# Sequence changes in a minibinder against an alanine N-acetyltransferase

The target is [Ribosomal protein bS18]-alanine N-acetyltransferase from Bacillota.

Target sequence: MELKDLQHVLEIESHSFTTPWSHYAFLTELRDNSFASYFVAKIKSPDKKDEIVGYAGMWIIMDEAHITTIAVEERYRRMGVGEKLLRHIIETAKEKGAVGMTLEVKESNMAARNLYEKLGFEIRGIRKKYYIEDNEDALIMWKDDLINDVEK

Starting binder sequence: MEAERIFEKLLRFFGPFSRYILRILQEYFRLFLEAPDPADRRRVLLEAARFAKSEYRRWRYGR

The two are predicted to dock like this:
């Protein structure tokens, strides 16, 4: 993810989240957060320009990767974009020395939970009332064995 | 030293964000400095990082 991507990323953000991150928040992550890695998913358009259809980000601290966001443009959902983004982040985390990866997800978000479970994430805990707007609980999910995934 | 530098980066990044987050991270930092060995220091740092990321993300996805 580069600064030139932010306009399109912010459009996706506004459609994906009730309280979207600002331009300043993304700029801070890209310029000032040494832990952060952010990625865009692109598809080739009939108009000959690559189109951003999703993005994801994580923090790598020590040997742990922490997913901060993953979003797919609504029109491109159910086309495997989310899975490709998640697989890319997992591979990048392995390359950077992470042995485990974690995230929070809404308890009610069955589509996201199913995707994470498919890729080897397991529920390890709950943060009560994590989502401030609706007081929904977050499930804490972990994928541990990143090193062993490389050999299979 | 490496782990201490990482912890100081957490404090600097999150300090301006929230007094609540900063106060808790300062408690973790005290525990980190008092930890008897490198394994305990690593555990305290990882717990602090998980807390900081969780709270930062929580404020982002409130709605």
């Amino acid at each position: 993810m580069e600064l030139k991507d932010l306009q399109h990323v912010l459009e996706i953000e506004s459609h994906s989240f009730t309280t979207p991150w600002s331009h300043y928040a993304f700029l801070t992550e890209l310029r000032d957060n040494s832990f952060a890695s952010y990625f865009v998913a692109k598809i080739k358009s009939p108009d000959k320009k690559d189109e951003i259809v999703g993005y994801a980000g994580m923090w790598i601290i020590m040997d742990e990767a922490h997913i901060t966001t993953i979003a797919v443009e609504e029109r491109y959902r159910r086309m495997g974009v989310g899975e490709k983004l998640l697989r890319h982040i997992i591979e990048t985390a392995k390359e950077k020395g992470a042995v485990g990866m974690t995230l929070e997800v809404k308890e009610s978000n069955m589509a996201a939970r199913n995707l994470y479970e498919k890729l080897g994430f397991e529920i390890r805990g709950i943060r009560k009332k994590y989502y401030i707007e609706d007081n929904e609980d977050a499930l804490i999910m972990w994928k541990d064995d990143l090193i062993n995934d490389v050999e299979k | 030293m490496e782990a201490e530098r990482i912890f100081e980066k957490l404090l600097r990044f999150f300090g301006p964000f929230s007094r609540y987050i900063l106060r808790i991270l300062q408690e973790y930092f005290r525990l980190f400095l008092e930890a008897p060995d490198p394994a305990d220091r690593r555990r305290v740092l990882l717990e602090a990082a998980r807390f900081a990321k969780s709270e930062y993300r929580r404020w982002r996805y409130g709605r």

Nothing here was measured in a laboratory: the structures, and every effect on binding, are model predictions.

## 1. Y56R + Y61W

Both replacements fell in helix 3 of the binder. Against the starting design, which served as the first reference, this variant was a poorer predicted binder, and the reference stayed in place. Tyr56 had packed against the target's Trp59, while Tyr61 had only grazed Thr19 and Thr68. The model gave no dependable placement for Arg56 or Trp61, so their contacts cannot be described. Exchanging an aromatic ring for a charged chain beside Trp59 may have cost packing, but the two changes were not separated.

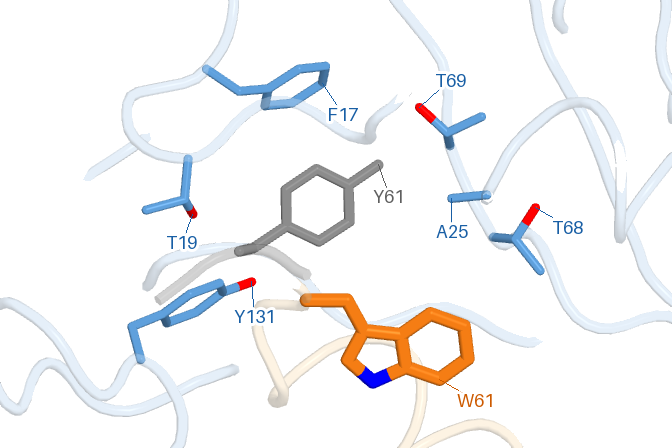
Y61W, with the variant laid onto the earlier design's pose: old side chain gray, new one orange, and target residues blue, including Thr19, Ala25 and Thr68. Dashes in these pictures mark polar contacts in a single prediction; some don't hold up in repeat predictions, and the text doesn't count them.

## 2. K9E + F13N + F14G

These three helix 1 replacements together lowered computed binding, and the reference was kept. Lys9 had packed on the target's Phe35, Phe13 on Thr28, Asn33 and Trp59, and Phe14 on Trp59. None of the new residues was placed reliably. A likely reason is the loss of two large hydrophobic side chains near Trp59, since asparagine is polar and glycine has no side chain. The part played by Glu9 remained open.

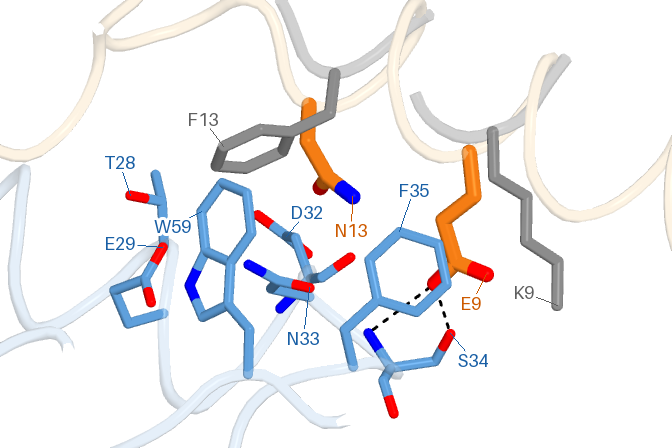
K9E and F13N, with target residues including Thr28, Asn33, Ser34, Phe35 and Trp59.

## 3. K9E + S54D

With one replacement in helix 1 and one in helix 3, this variant was a better predicted binder and became the new reference. Glu9 kept the packing on the target's Phe35 and added a hydrogen bond to Ser34. Ser54 had hydrogen-bonded to Arg127; Asp54 formed a salt bridge with it and a hydrogen bond to Tyr130, although it also lay close to the like-charged Glu104. Opposite charges at Asp54 and Arg127 may have helped, but the gain cannot be assigned to either replacement.

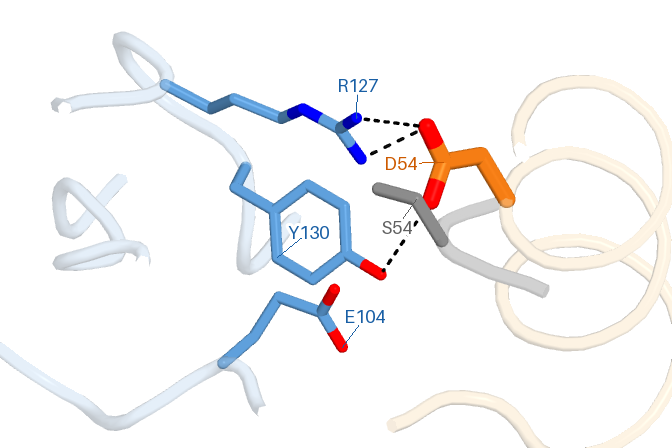
S54D, with target residues Glu104, Arg127 and Tyr130.

## 4. K53H + Y61F

Computed binding went down sharply with this helix 3 pair, so the reference did not change. Lys53 had made a salt bridge with the target's Glu104, hydrogen-bonded to His66, and packed on His66 and Trp59. Tyr61 had packed on Trp21, Ala25 and Glu29, with a hydrogen bond to Glu29. Neither new side chain had a trustworthy position. One plausible cause is that losing the positive charge of Lys53 left Asp54 and Glu104, both negative, less well balanced.

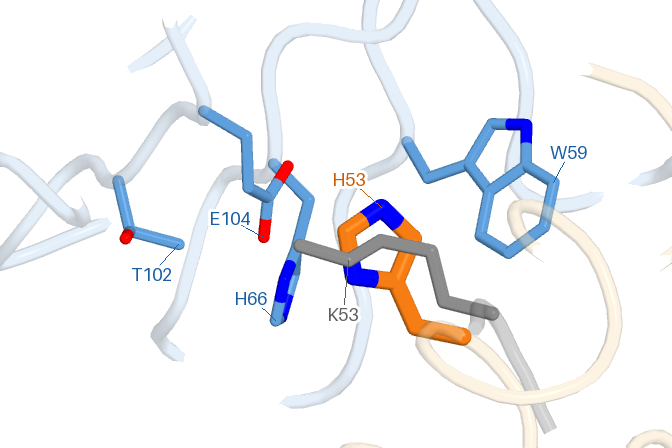
K53H, with target residues Trp59, His66, Thr102 and Glu104.

## 5. K53H + D54S + Y61F

The same pair, now joined by a return to serine at position 54, gave a better predicted binder than the reference and replaced it. His53 packed on the target's Trp59 and His66, and hydrogen-bonded to Thr68 and to the backbone of His66. Ser54 hydrogen-bonded to both Glu104 and Arg127, while its backbone bonded to Tyr130. Phe61 packed on Trp21 and Thr68. Only D54S separated this variant from the previous one, so with His53 and Phe61 present the model favored serine over aspartate, perhaps because serine brings no negative charge near Glu104.

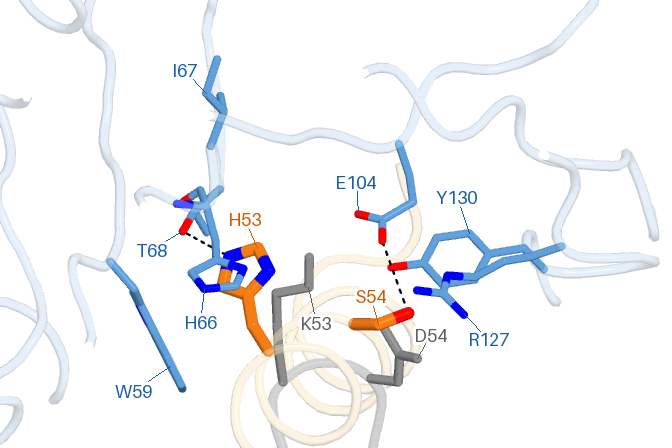
K53H and D54S, with target residues including Trp59, His66, Thr68, Glu104, Arg127 and Tyr130.

## 6. F13H + R57L + R63L

This combination, spanning helix 1, helix 3 and the C-terminal loop, was a much poorer predicted binder; the reference stood. His13 lost Phe13's packing on the target's Trp59 but bonded to Asn33 and the backbone of Asp32. Leu57 kept contact with Thr68, without Arg57's hydrogen bonds to the backbones of Thr68 and Glu104. Arg63 had formed a salt bridge with Glu13, a hydrogen bond to Thr69, and packing on Phe17 and Trp21; Leu63 merely brushed Ser22. The whole pose also shifted. Uncharged leucine cannot replace arginine's polar contacts, which probably contributed.

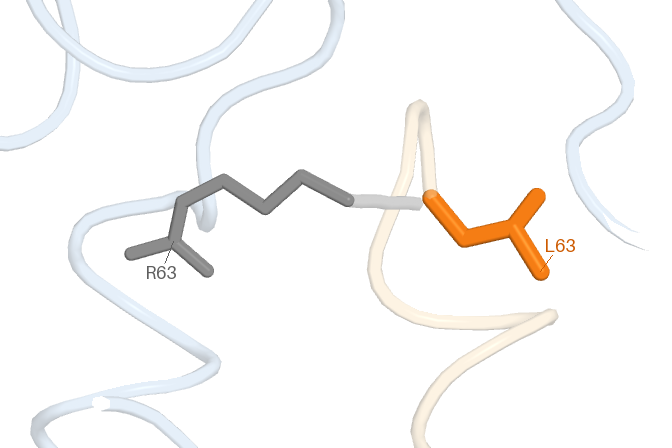
R63L, with the old binder laid onto the new pose; no target residue is close enough to be drawn.

## 7. L46F + S54L

Two helix 3 replacements produced a large fall in computed binding, and the reference was retained. Leu46 had packed on the target's Met62 and Glu64, and Ser54 had hydrogen-bonded to Glu104 and Arg127. Neither replacement could be placed with confidence. Leucine's side chain cannot form hydrogen bonds, a probable handicap at position 54, though the larger Phe46 may also have mattered.

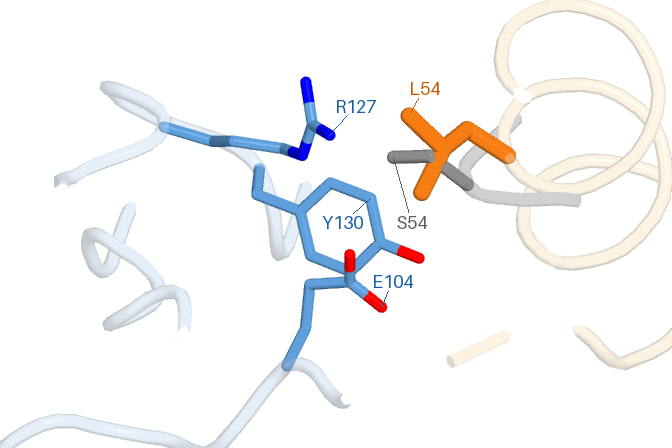
S54L, with target residues Glu104, Arg127 and Tyr130.

## 8. R50G + R57P + R63K

Replacing these three arginines, two in helix 3 and one in the loop, made a far poorer predicted binder, and the reference carried on. Arg50 had paired with the target's Glu64 and packed on His66 and Trp142; Arg57 had bonded to the backbones of Thr68 and Glu104; Arg63 had paired with Glu13. No new contacts could be assigned reliably. Proline tends to disrupt helices, so R57P may have harmed the binder's fold as well as its contacts.

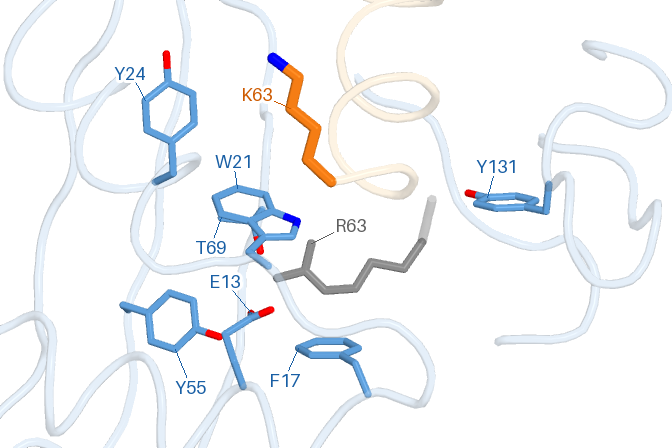
R63K, with the variant laid onto the earlier design's pose and target residues including Glu13, Phe17, Trp21 and Thr69.

## 9. E9A + F13Y + R63K

Computed binding again dropped by a large margin, leaving the reference as it was. Ala9 hardly reached the target's Ser34 and Phe35, losing Glu9's hydrogen bond to Ser34. Tyr13 gained a hydrogen bond to Glu29 and packed on Asp32, Asn33 and Phe35, but no longer on Trp59. Lys63 kept only marginal contact with Glu13 and Phe17. Alanine is small and nonpolar, so it could not replace Glu9's interactions; the separate costs are unknown.

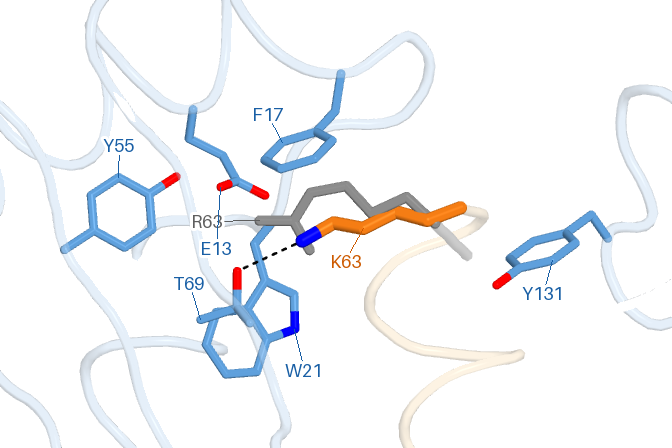
R63K, with target residues including Glu13, Phe17, Trp21 and Thr69.

## 10. H53N + W59V + R63M

This variant was predicted to bind far less well than the reference, which was kept. His53 had packed on the target's Trp59 and His66 and bonded to Thr68; the binder's own Trp59 had packed on Ile132; and Arg63 had paired with Glu13. The replacements had no dependable positions. Methionine has no charge to pair with Glu13, one likely loss among several.

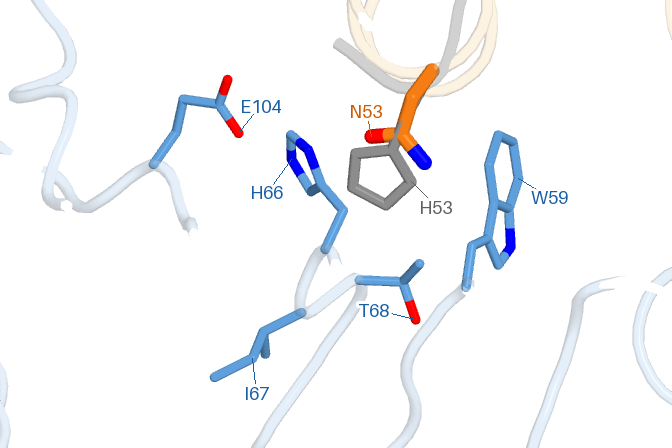
H53N, with target residues including Trp59, His66, Thr68 and Glu104.

## 11. I6Y + E9F

A much poorer predicted binder resulted from these two helix 1 replacements, and the reference remained. Ile6 had packed on the target's Met62, and Glu9 had combined packing on Phe35 with a hydrogen bond to Ser34. The model did not settle either new side chain. Phenylalanine could not have preserved that hydrogen bond, which may explain part of the fall.

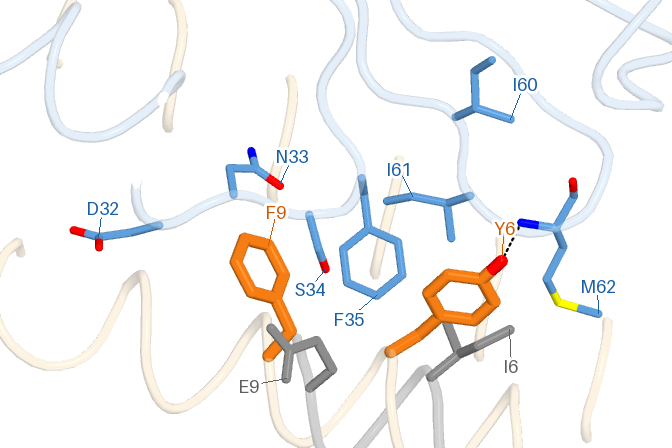
I6Y and E9F, with target residues including Ser34, Phe35 and Met62.

## 12. F14W + A49L + H53Y

Each of these replacements, one in helix 1 and two in helix 3, introduced a larger side chain. Computed binding went down strongly, and the reference was unchanged. Phe14 had packed on the target's Trp59, Ala49 on Ile61, and His53 on Trp59 and His66. The new contacts were too uncertain to interpret. The added bulk may have been hard to accommodate, but which position suffered is unresolved.

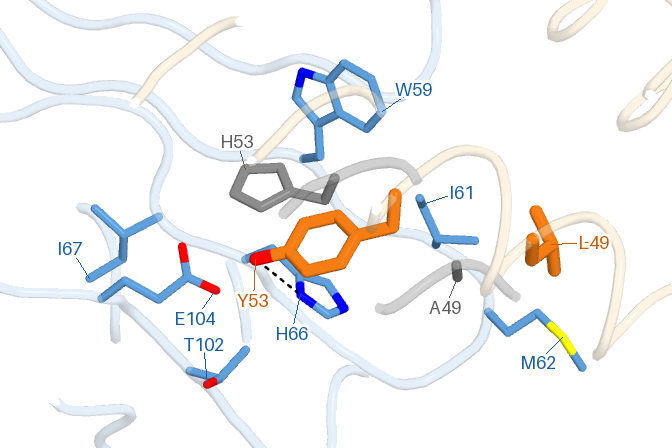
A49L and H53Y, with target residues including Trp59, Ile61, Met62 and His66.

## 13. I24V + R42K + R60I

Here the variant was a poorer predicted binder, and the reference was not replaced. Position 24, in helix 2, had no steady target contact with either residue. In helix 3, Lys42 preserved Arg42's salt bridge with the target's Asp63 and added packing on Met62, whereas Ile60 lost Arg60's packing on Ala25. Phe13 also exchanged Trp59 for Thr28 and Asp32. The lost contact at position 60 may have contributed, but the set does not isolate it.

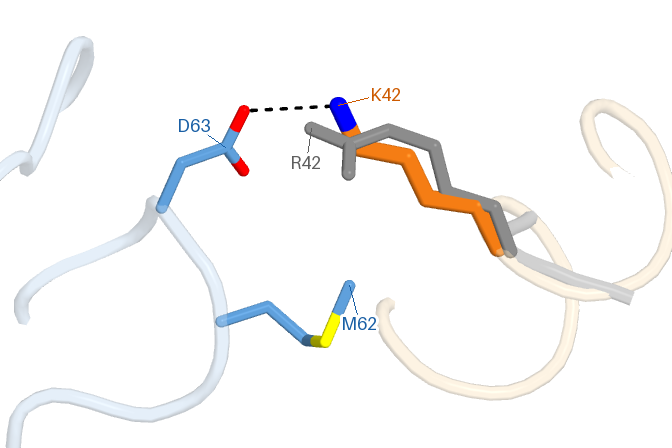
R42K, with target residues Met62 and Asp63.

## 14. H53I + R60W + R63W

Computed binding went down for this set too, and the reference held its place. Ile53 still packed on the target's Trp59 and His66, and also on Ile61, but lost His53's hydrogen bonds. Trp60 moved from Ala25 to Phe26. Trp63 packed on Ile70, without Arg63's salt bridge to Glu13 or hydrogen bond to Thr69. The extra hydrophobic contact apparently did not offset those polar losses.

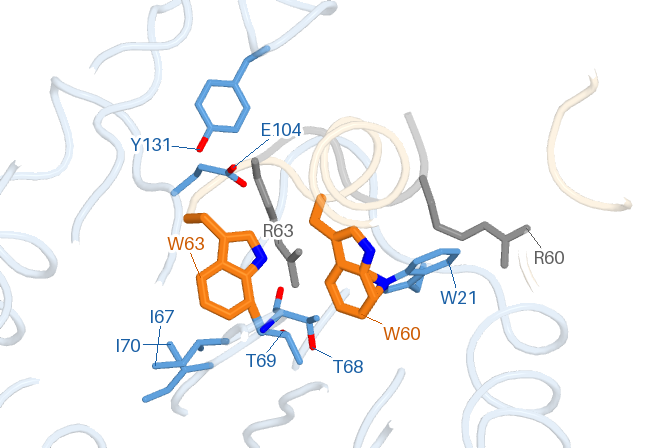
R60W and R63W, with the old binder laid onto the new pose and target residues including Trp21, Thr69 and Ile70.

## 15. F14V + R42K + G62N

With replacements in helix 1, helix 3 and the C-terminal loop, this variant was a far better predicted binder and became the reference. Val14 still packed on the target's Trp59. Lys42 kept the salt bridge with Asp63 and gained packing on Met62. Gly62 had scarcely met Tyr131; Asn62 made a backbone hydrogen bond to Thr19. Elsewhere, Arg12 bonded to the backbone of Asp32, and Phe13 added packing on Thr28 and Asp32. These modest contact gains do not fully explain so large an improvement, nor show which replacement drove it.

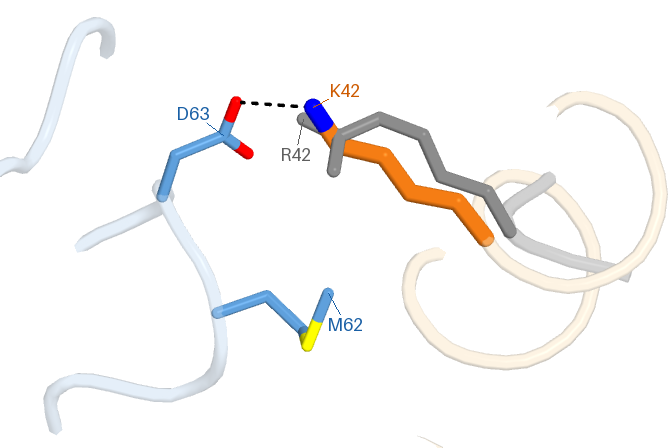
R42K, with target residues Met62 and Asp63.

## 16. L46N + S54N + R63I

This last variant was a much poorer predicted binder, so the reference stayed. Asn46 kept contact with the target's Glu64 but lost Met62. Asn54 retained Arg127 and the backbone bond to Tyr130, but not Glu104. Ile63 only skimmed Thr19 and Pro20, giving up the salt bridge with Glu13 and the hydrogen bond to Thr69. Polar asparagine is a weak substitute for leucine beside Met62, one probable factor among the three.

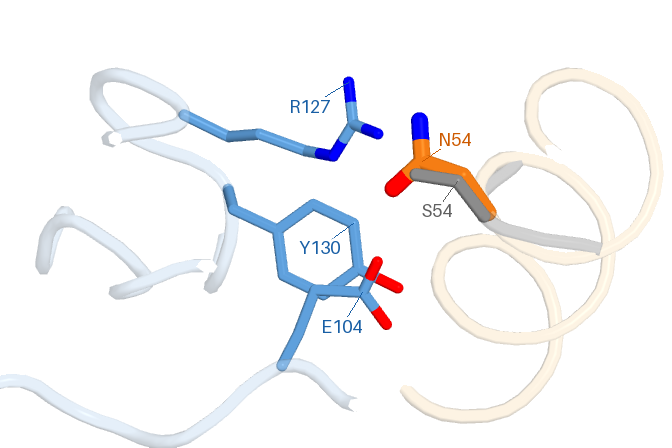
S54N, with target residues Glu104, Arg127 and Tyr130.

## Final design

The best design overall was the variant from section 15, F14V + R42K + G62N, built on the earlier gains. It was a far better predicted binder than the starting design, from which it differed by K9E, F14V, R42K, K53H, Y61F and G62N.

Final binder sequence: MEAERIFEELLRFVGPFSRYILRILQEYFRLFLEAPDPADRKRVLLEAARFAHSEYRRWRFNR

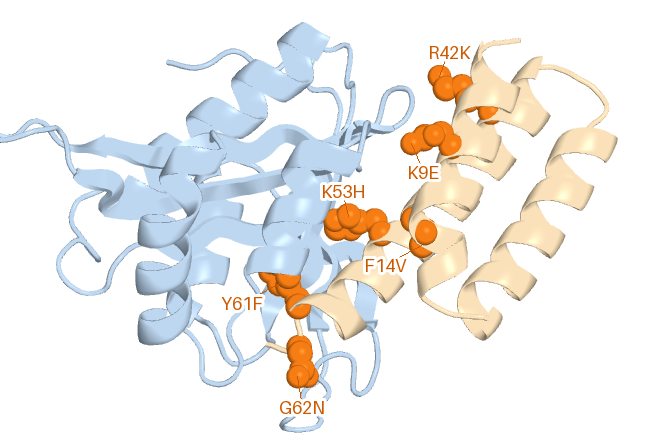
The whole final complex, with the target pale blue, the binder pale orange, and side chains that differ from the start shown as orange spheres.

## What this target wants from a binder

The predictions favor a helix 1 that presents hydrophobic side chains to the target's Phe35, Met62 and Trp59: Ile6, Leu10, Phe13 and a moderately sized residue at 14, where valine was carried forward. Position 9 suits glutamate, which can both pack on Phe35 and bond to Ser34; alanine and phenylalanine there appeared only in poorer variants.

Helix 3 needs a mixture. Leu45, Leu46 and Ala49 cover Met62 and Ile61, while positively charged residues at 42 and 50 meet Asp63 and Glu64. Lysine at 42 appeared in both a poorer and a better variant, so it seems tolerated rather than decisive. Arg57 reaches the backbones of Thr68 and Glu104, and both of its replacements accompanied large losses.

Positions 53 and 54 should be chosen together. Histidine at 53 worked with serine at 54, but not with aspartate. In the loop, Arg63 pairs with Glu13; leucine, lysine, methionine, tryptophan and isoleucine all accompanied poorer predictions, though never alone.

What to avoid, on this evidence, is losing hydrophobic cover near Trp59 and Met62, giving up the positive charge facing Glu13, or placing a negative charge near Glu104 without a positive one to balance it. Because most replacements were made in groups, these remain leanings of the model, not settled rules.